Scientist: We start with a 68-residue minibinder against a phosphoesterase from Planctomycetota.

Target: MPAIVGLISDSHSRWERTKRAIEALQAKGATTFIHCGDVEDDLVLDQLAGLDSHLVWGNCDWNRDSLARYAANIGITVHGDSGEITVNEKRISFTHGHELPALRAAVTSGADYLIHGHTHELRDERNAGTRIINPGALHRAARYTVATLEPATDQLTIIEVPA

Starting design: SEVEREYRNFLGFIPEDIKEEIEFLVSMGKSKEEIIKEVEELIKEIEKKAEEFMKRLKEERLEELENQ

In silico complex, binder last:
């Protein structure tokens, strides 16, 4: 069955907006979630509790040591600075994107998708065989956004989250 | 300690956090008065986090004393 992946980034401690974002993603059928970093607060992590969720650290995650232990206790898979999962035989690589060499390495890894954050700007580009996606941000953005990705059909849907 | 390390990291983050807030508000065309108001609210959030750190440091020190 085709799976729908929820893409989230740059929550910056905005847990209420993160909650609404996850509800919107779930309403669109997402059952696996990728958060590309800049969490800053365990209340943001709480919104992912009980979900099939994957997290990488951003440059603003100054408290990552304590957040990592908390995330593990509530079932979030923490990948460190970069991660990769396979959904419907498609490789989805993700990293925050604040260090250009790491972002470049992720692009050249040959994954079907590269998800990142950091810039707080929507991005959907193709570079050779990799689709490069930034779902936007939940803080310091003109519009707050998340995205669903259906790897089996290569469909990406941007969802605006209210302020 | 880990709490002390996280506090130092937090203190180092504050100038960058404020800078990013101001840069964003400028990019959105906000007035000086609007920017000042928003930065004041950010500072309140920063103060709240600092208070939480001070509480955690006190708890850590009390636990160390109880285990002596």

How does it sit?

Colleague: Every structure and outcome here is computed, and none is measured. The binder's first helix makes most of the contacts. Its N9, F10 and F13 gather around target W62, joined by F53 from the second helix. Binder D17, E20 and E21 form salt bridges with target R140, while binder F24 lies against target R140 and A141. The binder's N-terminal end meets a target helix bearing D65, S66 and R69.

Scientist: What does E6R do to the binder?

Colleague: Predicted affinity decreases sharply. Binder E6 rests against target N63 and hydrogen bonds to target S66, but the variant has no reliable placement. A long, positive side chain may fit poorly there.

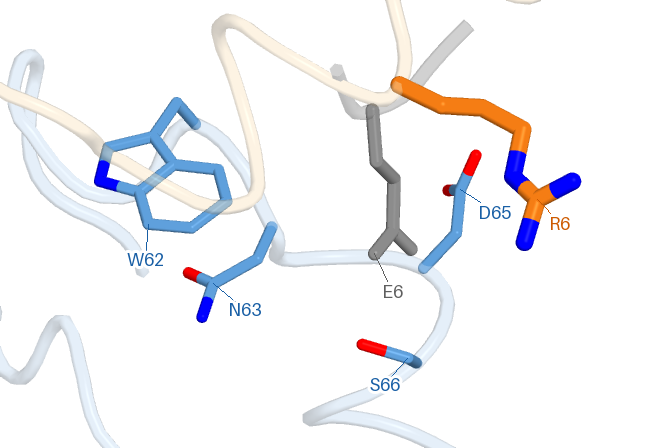
E6R overlaid on the earlier pose, with the old side chain gray, the new one orange and target W62, N63, D65 and S66 blue. Throughout, dashed lines are the polar contacts of just the one model drawn; the text counts only contacts that most of the models share.

Scientist: And F13V?

Colleague: It is expected to be a weaker binder. The ring contacts target E40, C60 and W62, and valine probably cannot span that surface, though its pose is uncertain.

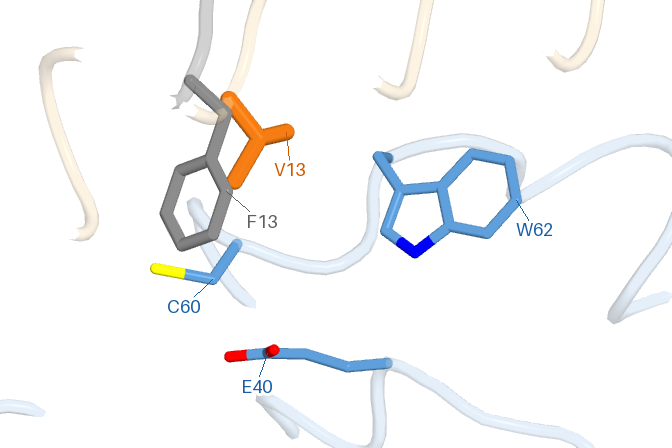
F13V beside target E40, C60 and W62.

Scientist: What about E6D/F13H/F24N?

Colleague: That is predicted to destabilize the complex greatly, and no dependable pose emerges. The rings against target W62 and R140 both give way to polar groups, which may cost nonpolar packing, but no single edit can be blamed.

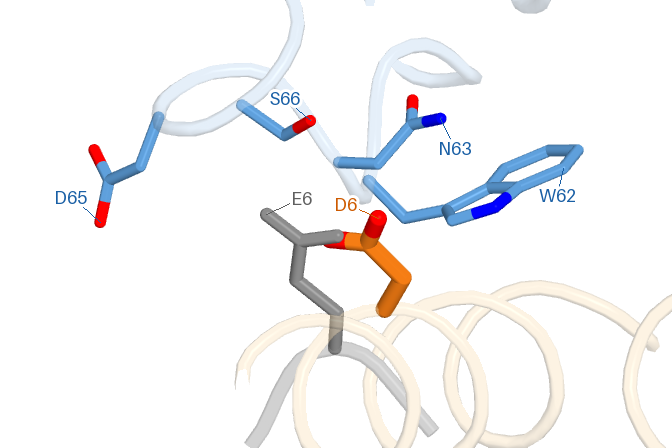
E6D beside target W62, N63, D65 and S66.

Scientist: How does R5K fare?

Colleague: Predicted affinity increases, so this becomes the parent sequence. Lysine keeps arginine's salt bridge to target D65. Binder E20 gains a hydrogen bond to target N59, and binder E6 trades target N63 and S66 for W62. Which shift matters is unclear.

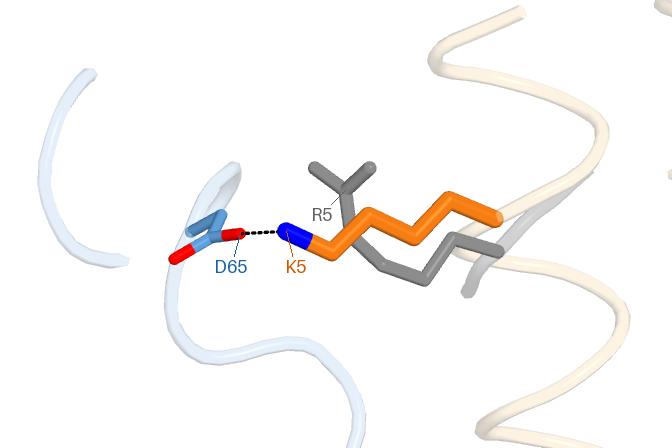
R5K beside target D65.

Scientist: And E6Y/F24Y on that parent sequence?

Colleague: It is expected to be a far weaker binder. Binder E6 lies against target W62, and binder F24 against target R140 and A141, but neither tyrosine can be placed with confidence. Added bulk at either site could be responsible.

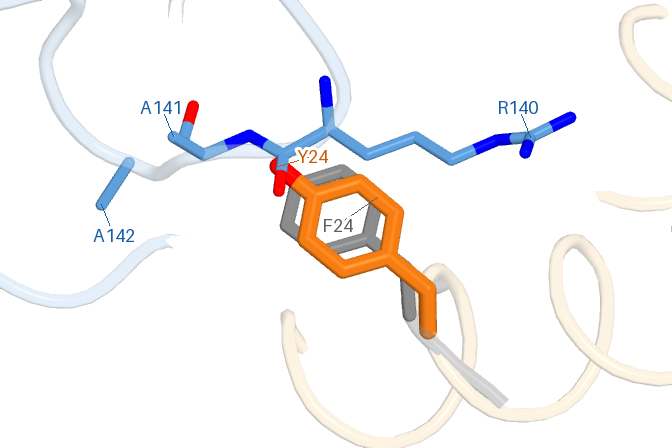
F24Y overlaid on the earlier pose, near target R140, A141 and A142.

Scientist: What about E6D alone?

Colleague: Predicted affinity decreases steeply, and the pose becomes uncertain. Aspartate keeps the charge but is one carbon shorter, so in this parent sequence it may fail to reproduce glutamate's contact with target W62.

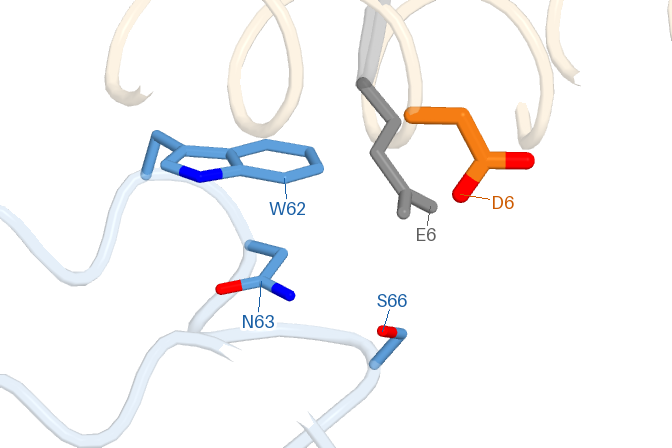
E6D overlaid on the earlier pose, near target W62, N63 and S66.

Scientist: And D17E?

Colleague: It is predicted to destabilize the complex. Binder D17 holds target R140 through a salt bridge and a backbone hydrogen bond. The longer acid may upset that geometry, although there is no trustworthy pose to confirm it.

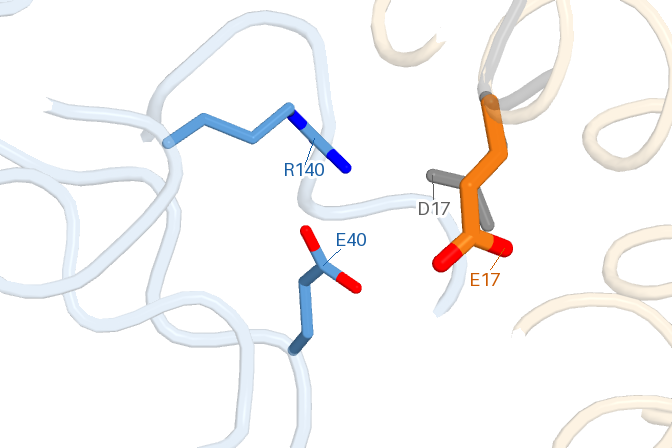
D17E beside target E40 and R140.

Scientist: What happens with M28E/M54L?

Colleague: The pair is predicted to stabilize the complex, and both edits are kept. Binder M28 rests on target A142, which glutamate only grazes, and position 54 has no lasting target contact either way. Binder E6 moves from target W62 back to N63 and S66. These contacts don't clearly explain the gain.

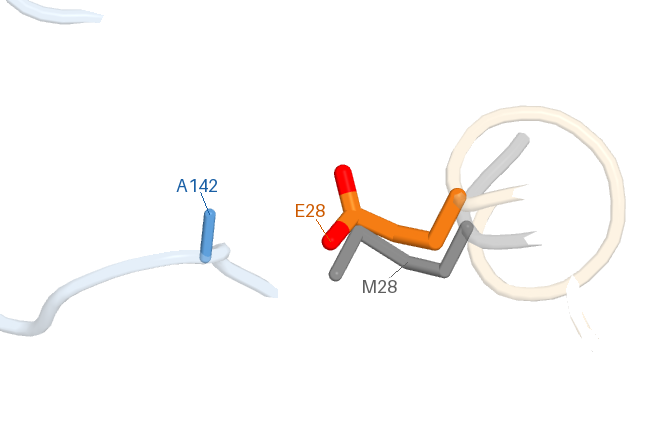
M28E beside target A142.

Scientist: And E16H/K19R/L62I?

Colleague: Predicted affinity decreases greatly. None of the three original residues steadily engages the target, and afterward only the histidine brushes target N59 and C60. The contacts leave such a large loss unexplained.

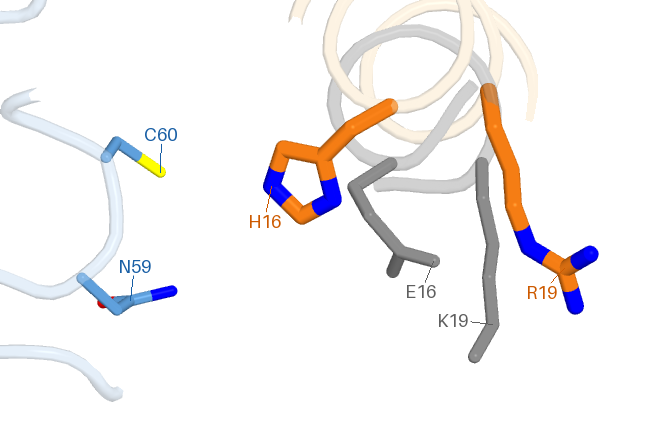
E16H and K19R, with target N59 and C60.

Scientist: What does D17A do?

Colleague: It is expected to give a weaker binder. Alanine loses both links to target R140, and a new hydrogen bond from binder E2 to target S66 apparently doesn't compensate. Together with D17E, this suggests that both charge and length matter at position 17.

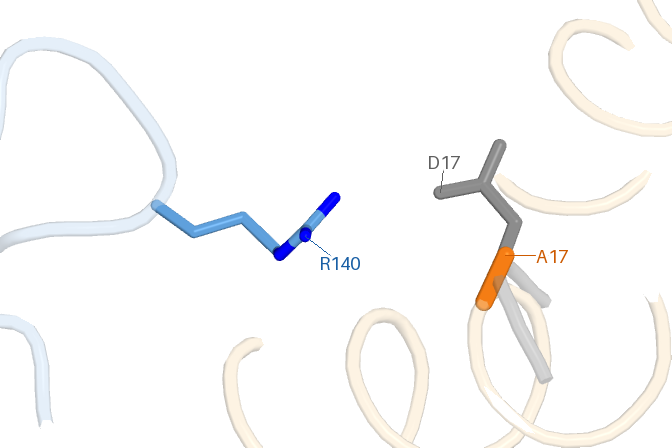
D17A beside target R140.

Scientist: And E16H by itself?

Colleague: Predicted affinity decreases. Unlike the glutamate, histidine skims target N59 and C60. Binder F13 gains contact with target E40, but binder E6 loses a hydrogen bond to target S66, and binder E20 its salt bridge to target R140. The cost may therefore be indirect.

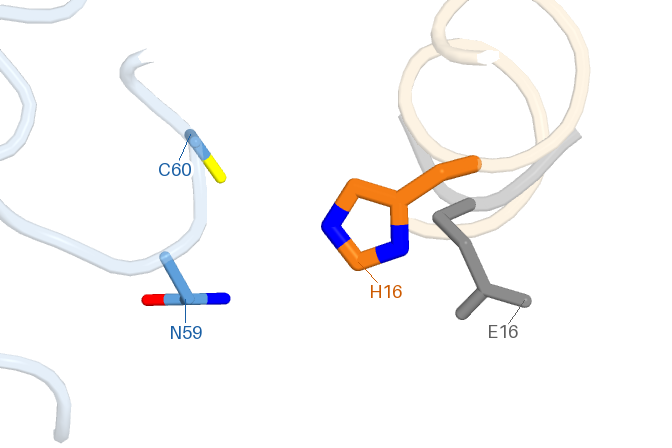
E16H beside target N59 and C60.

Scientist: How about E2W/E6S/E45G?

Colleague: It is predicted to destabilize the complex severely, leaving no reliable pose. The edits remove three acids: binder E2 pairs with target R69, binder E6 hydrogen bonds to target S66, and binder E45 pairs with target R14. Lost charge pairing is a plausible cause, but their shares can't be separated.

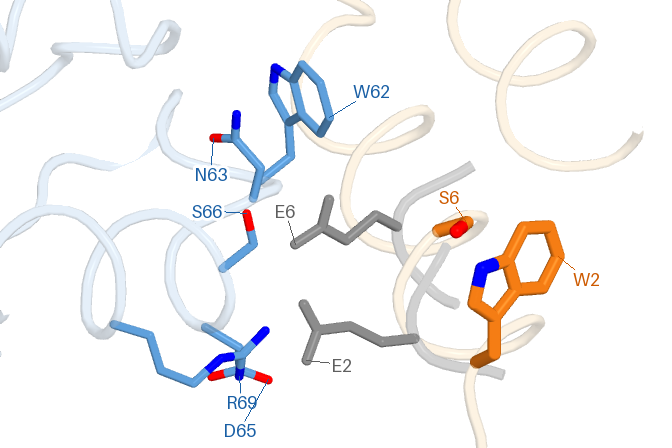
E6S and E2W overlaid on the earlier pose, near target W62, N63, D65, S66 and R69.

Scientist: And E2I/F53L?

Colleague: This is expected to be a stronger binder and becomes the parent sequence. Position 2 exchanges its salt bridge for light contact with target D65, S66 and R69, while leucine takes over the ring's contact with target W62. Binder E6 gains contact with target W62 and a hydrogen bond to the backbone of target D65, though it also nears that residue's negative charge. A better local fit may outweigh the lost bridge, but neither edit can take sole credit.

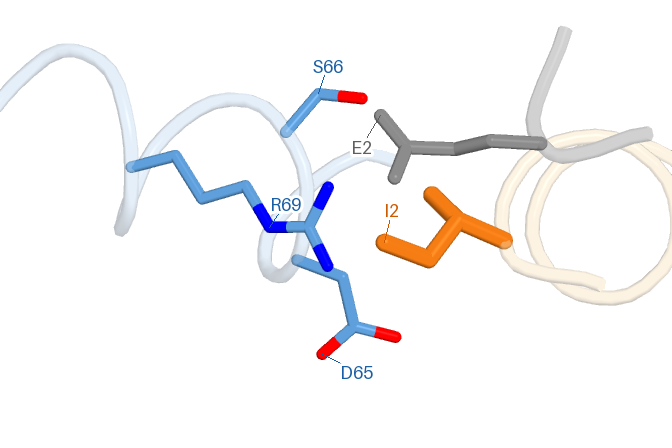
E2I beside target D65, S66 and R69.

Scientist: What about E6D/S27K?

Colleague: Predicted affinity is essentially unchanged, so the parent sequence stays. Aspartate still contacts target W62 and N63 and hydrogen bonds to target S66, losing the backbone hydrogen bonds but also the close approach to target D65's charge. Binder position 27, previously unengaged, forms a salt bridge with target E121, while binder E20 loses packing against target R140. Gains and losses may cancel.

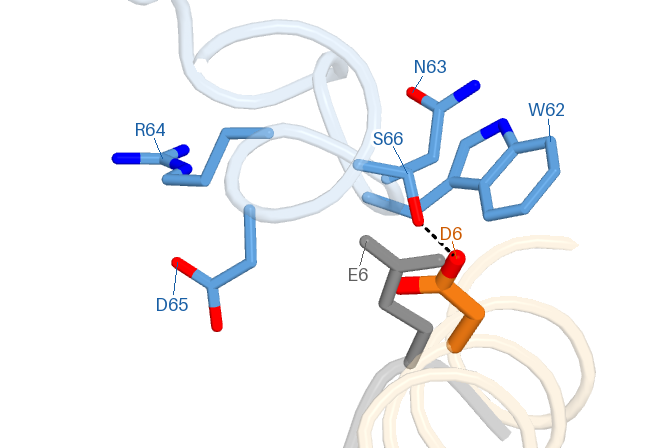
E6D beside target W62, N63, R64, D65 and S66.

Scientist: And the binder edits E6D/E40D/R61K?

Colleague: Predicted affinity increases, and all three carry forward. Of glutamate's contacts, binder D6 retains only a hydrogen bond to target S66. Binder positions 40 and 61 make no steady target contact before or after. Binder K49 gains a salt bridge to target D41, while binder E20 and E21 lose packing against target R140. The new bridge and less repulsion from target D65 may help. E6D was very costly earlier, so its effect seems to depend on the surrounding sequence.

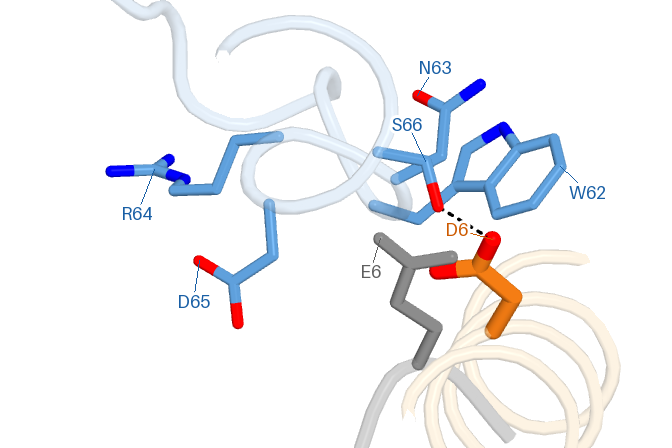
E6D with target W62, N63, R64, D65 and S66.

Scientist: What does E16H/A50K do?

Colleague: It is expected to make a much weaker binder. Neither original residue has a steady target contact, and the variant cannot be placed reliably, so contacts offer no explanation. E16H was unfavorable alone, but A50K may contribute too.

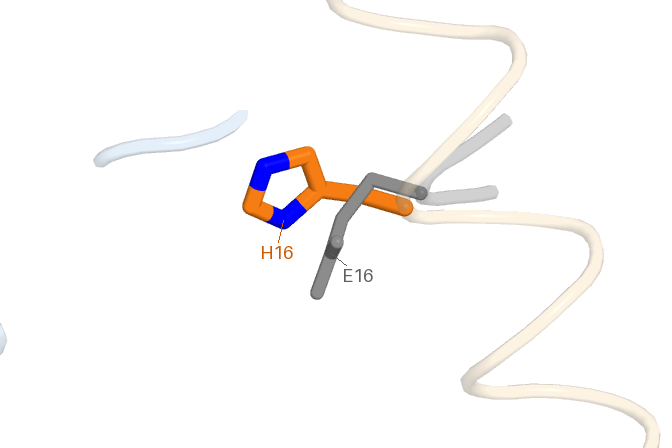
E16H overlaid on the earlier pose, with no target residue close enough to draw.

Scientist: Which design is best overall?

Colleague: The one carrying E2I/R5K/E6D/M28E/E40D/F53L/M54L/R61K. It is expected to be a far stronger binder than the start, and its interface is predicted with confidence.

Final design: SIVEKDYRNFLGFIPEDIKEEIEFLVSEGKSKEEIIKEVDELIKEIEKKAEELLKRLKEEKLEELENQ

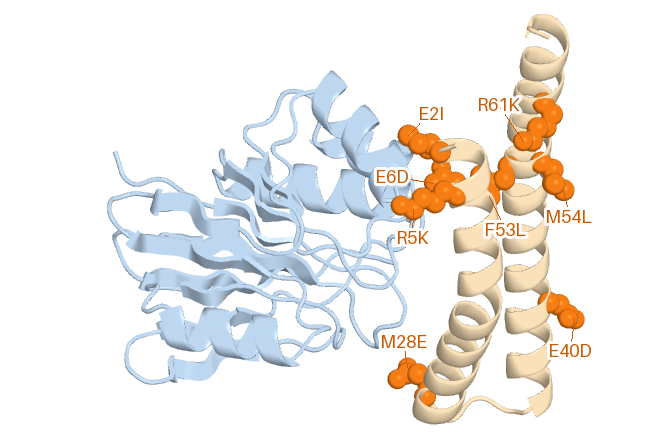
The final complex, with the target pale blue, the binder pale orange and side chains that differ from the start as orange spheres.

Scientist: So what does this target want from a binder?

Colleague: The predictions favor two anchors. Around target W62, they favor aromatic binder residues at 10 and 13, a nonpolar one such as leucine at 53, and N9 hydrogen bonding to the target backbone. Around target R140, they favor binder aspartate at 17, glutamates at 20 and 21, and phenylalanine at 24. Of these, only 13 and 17 are tested by single edits.

Charge pairs support the anchors: binder K5 with target D65, binder E45 with target R14, and binder K49 with target D41. Near target S66, the predictions favor an acid at binder position 6, its length depending on context, and accept isoleucine at 2. They disfavor arginine at 6, valine at 13, histidine at 16, and either lengthening or removing the acid at 17.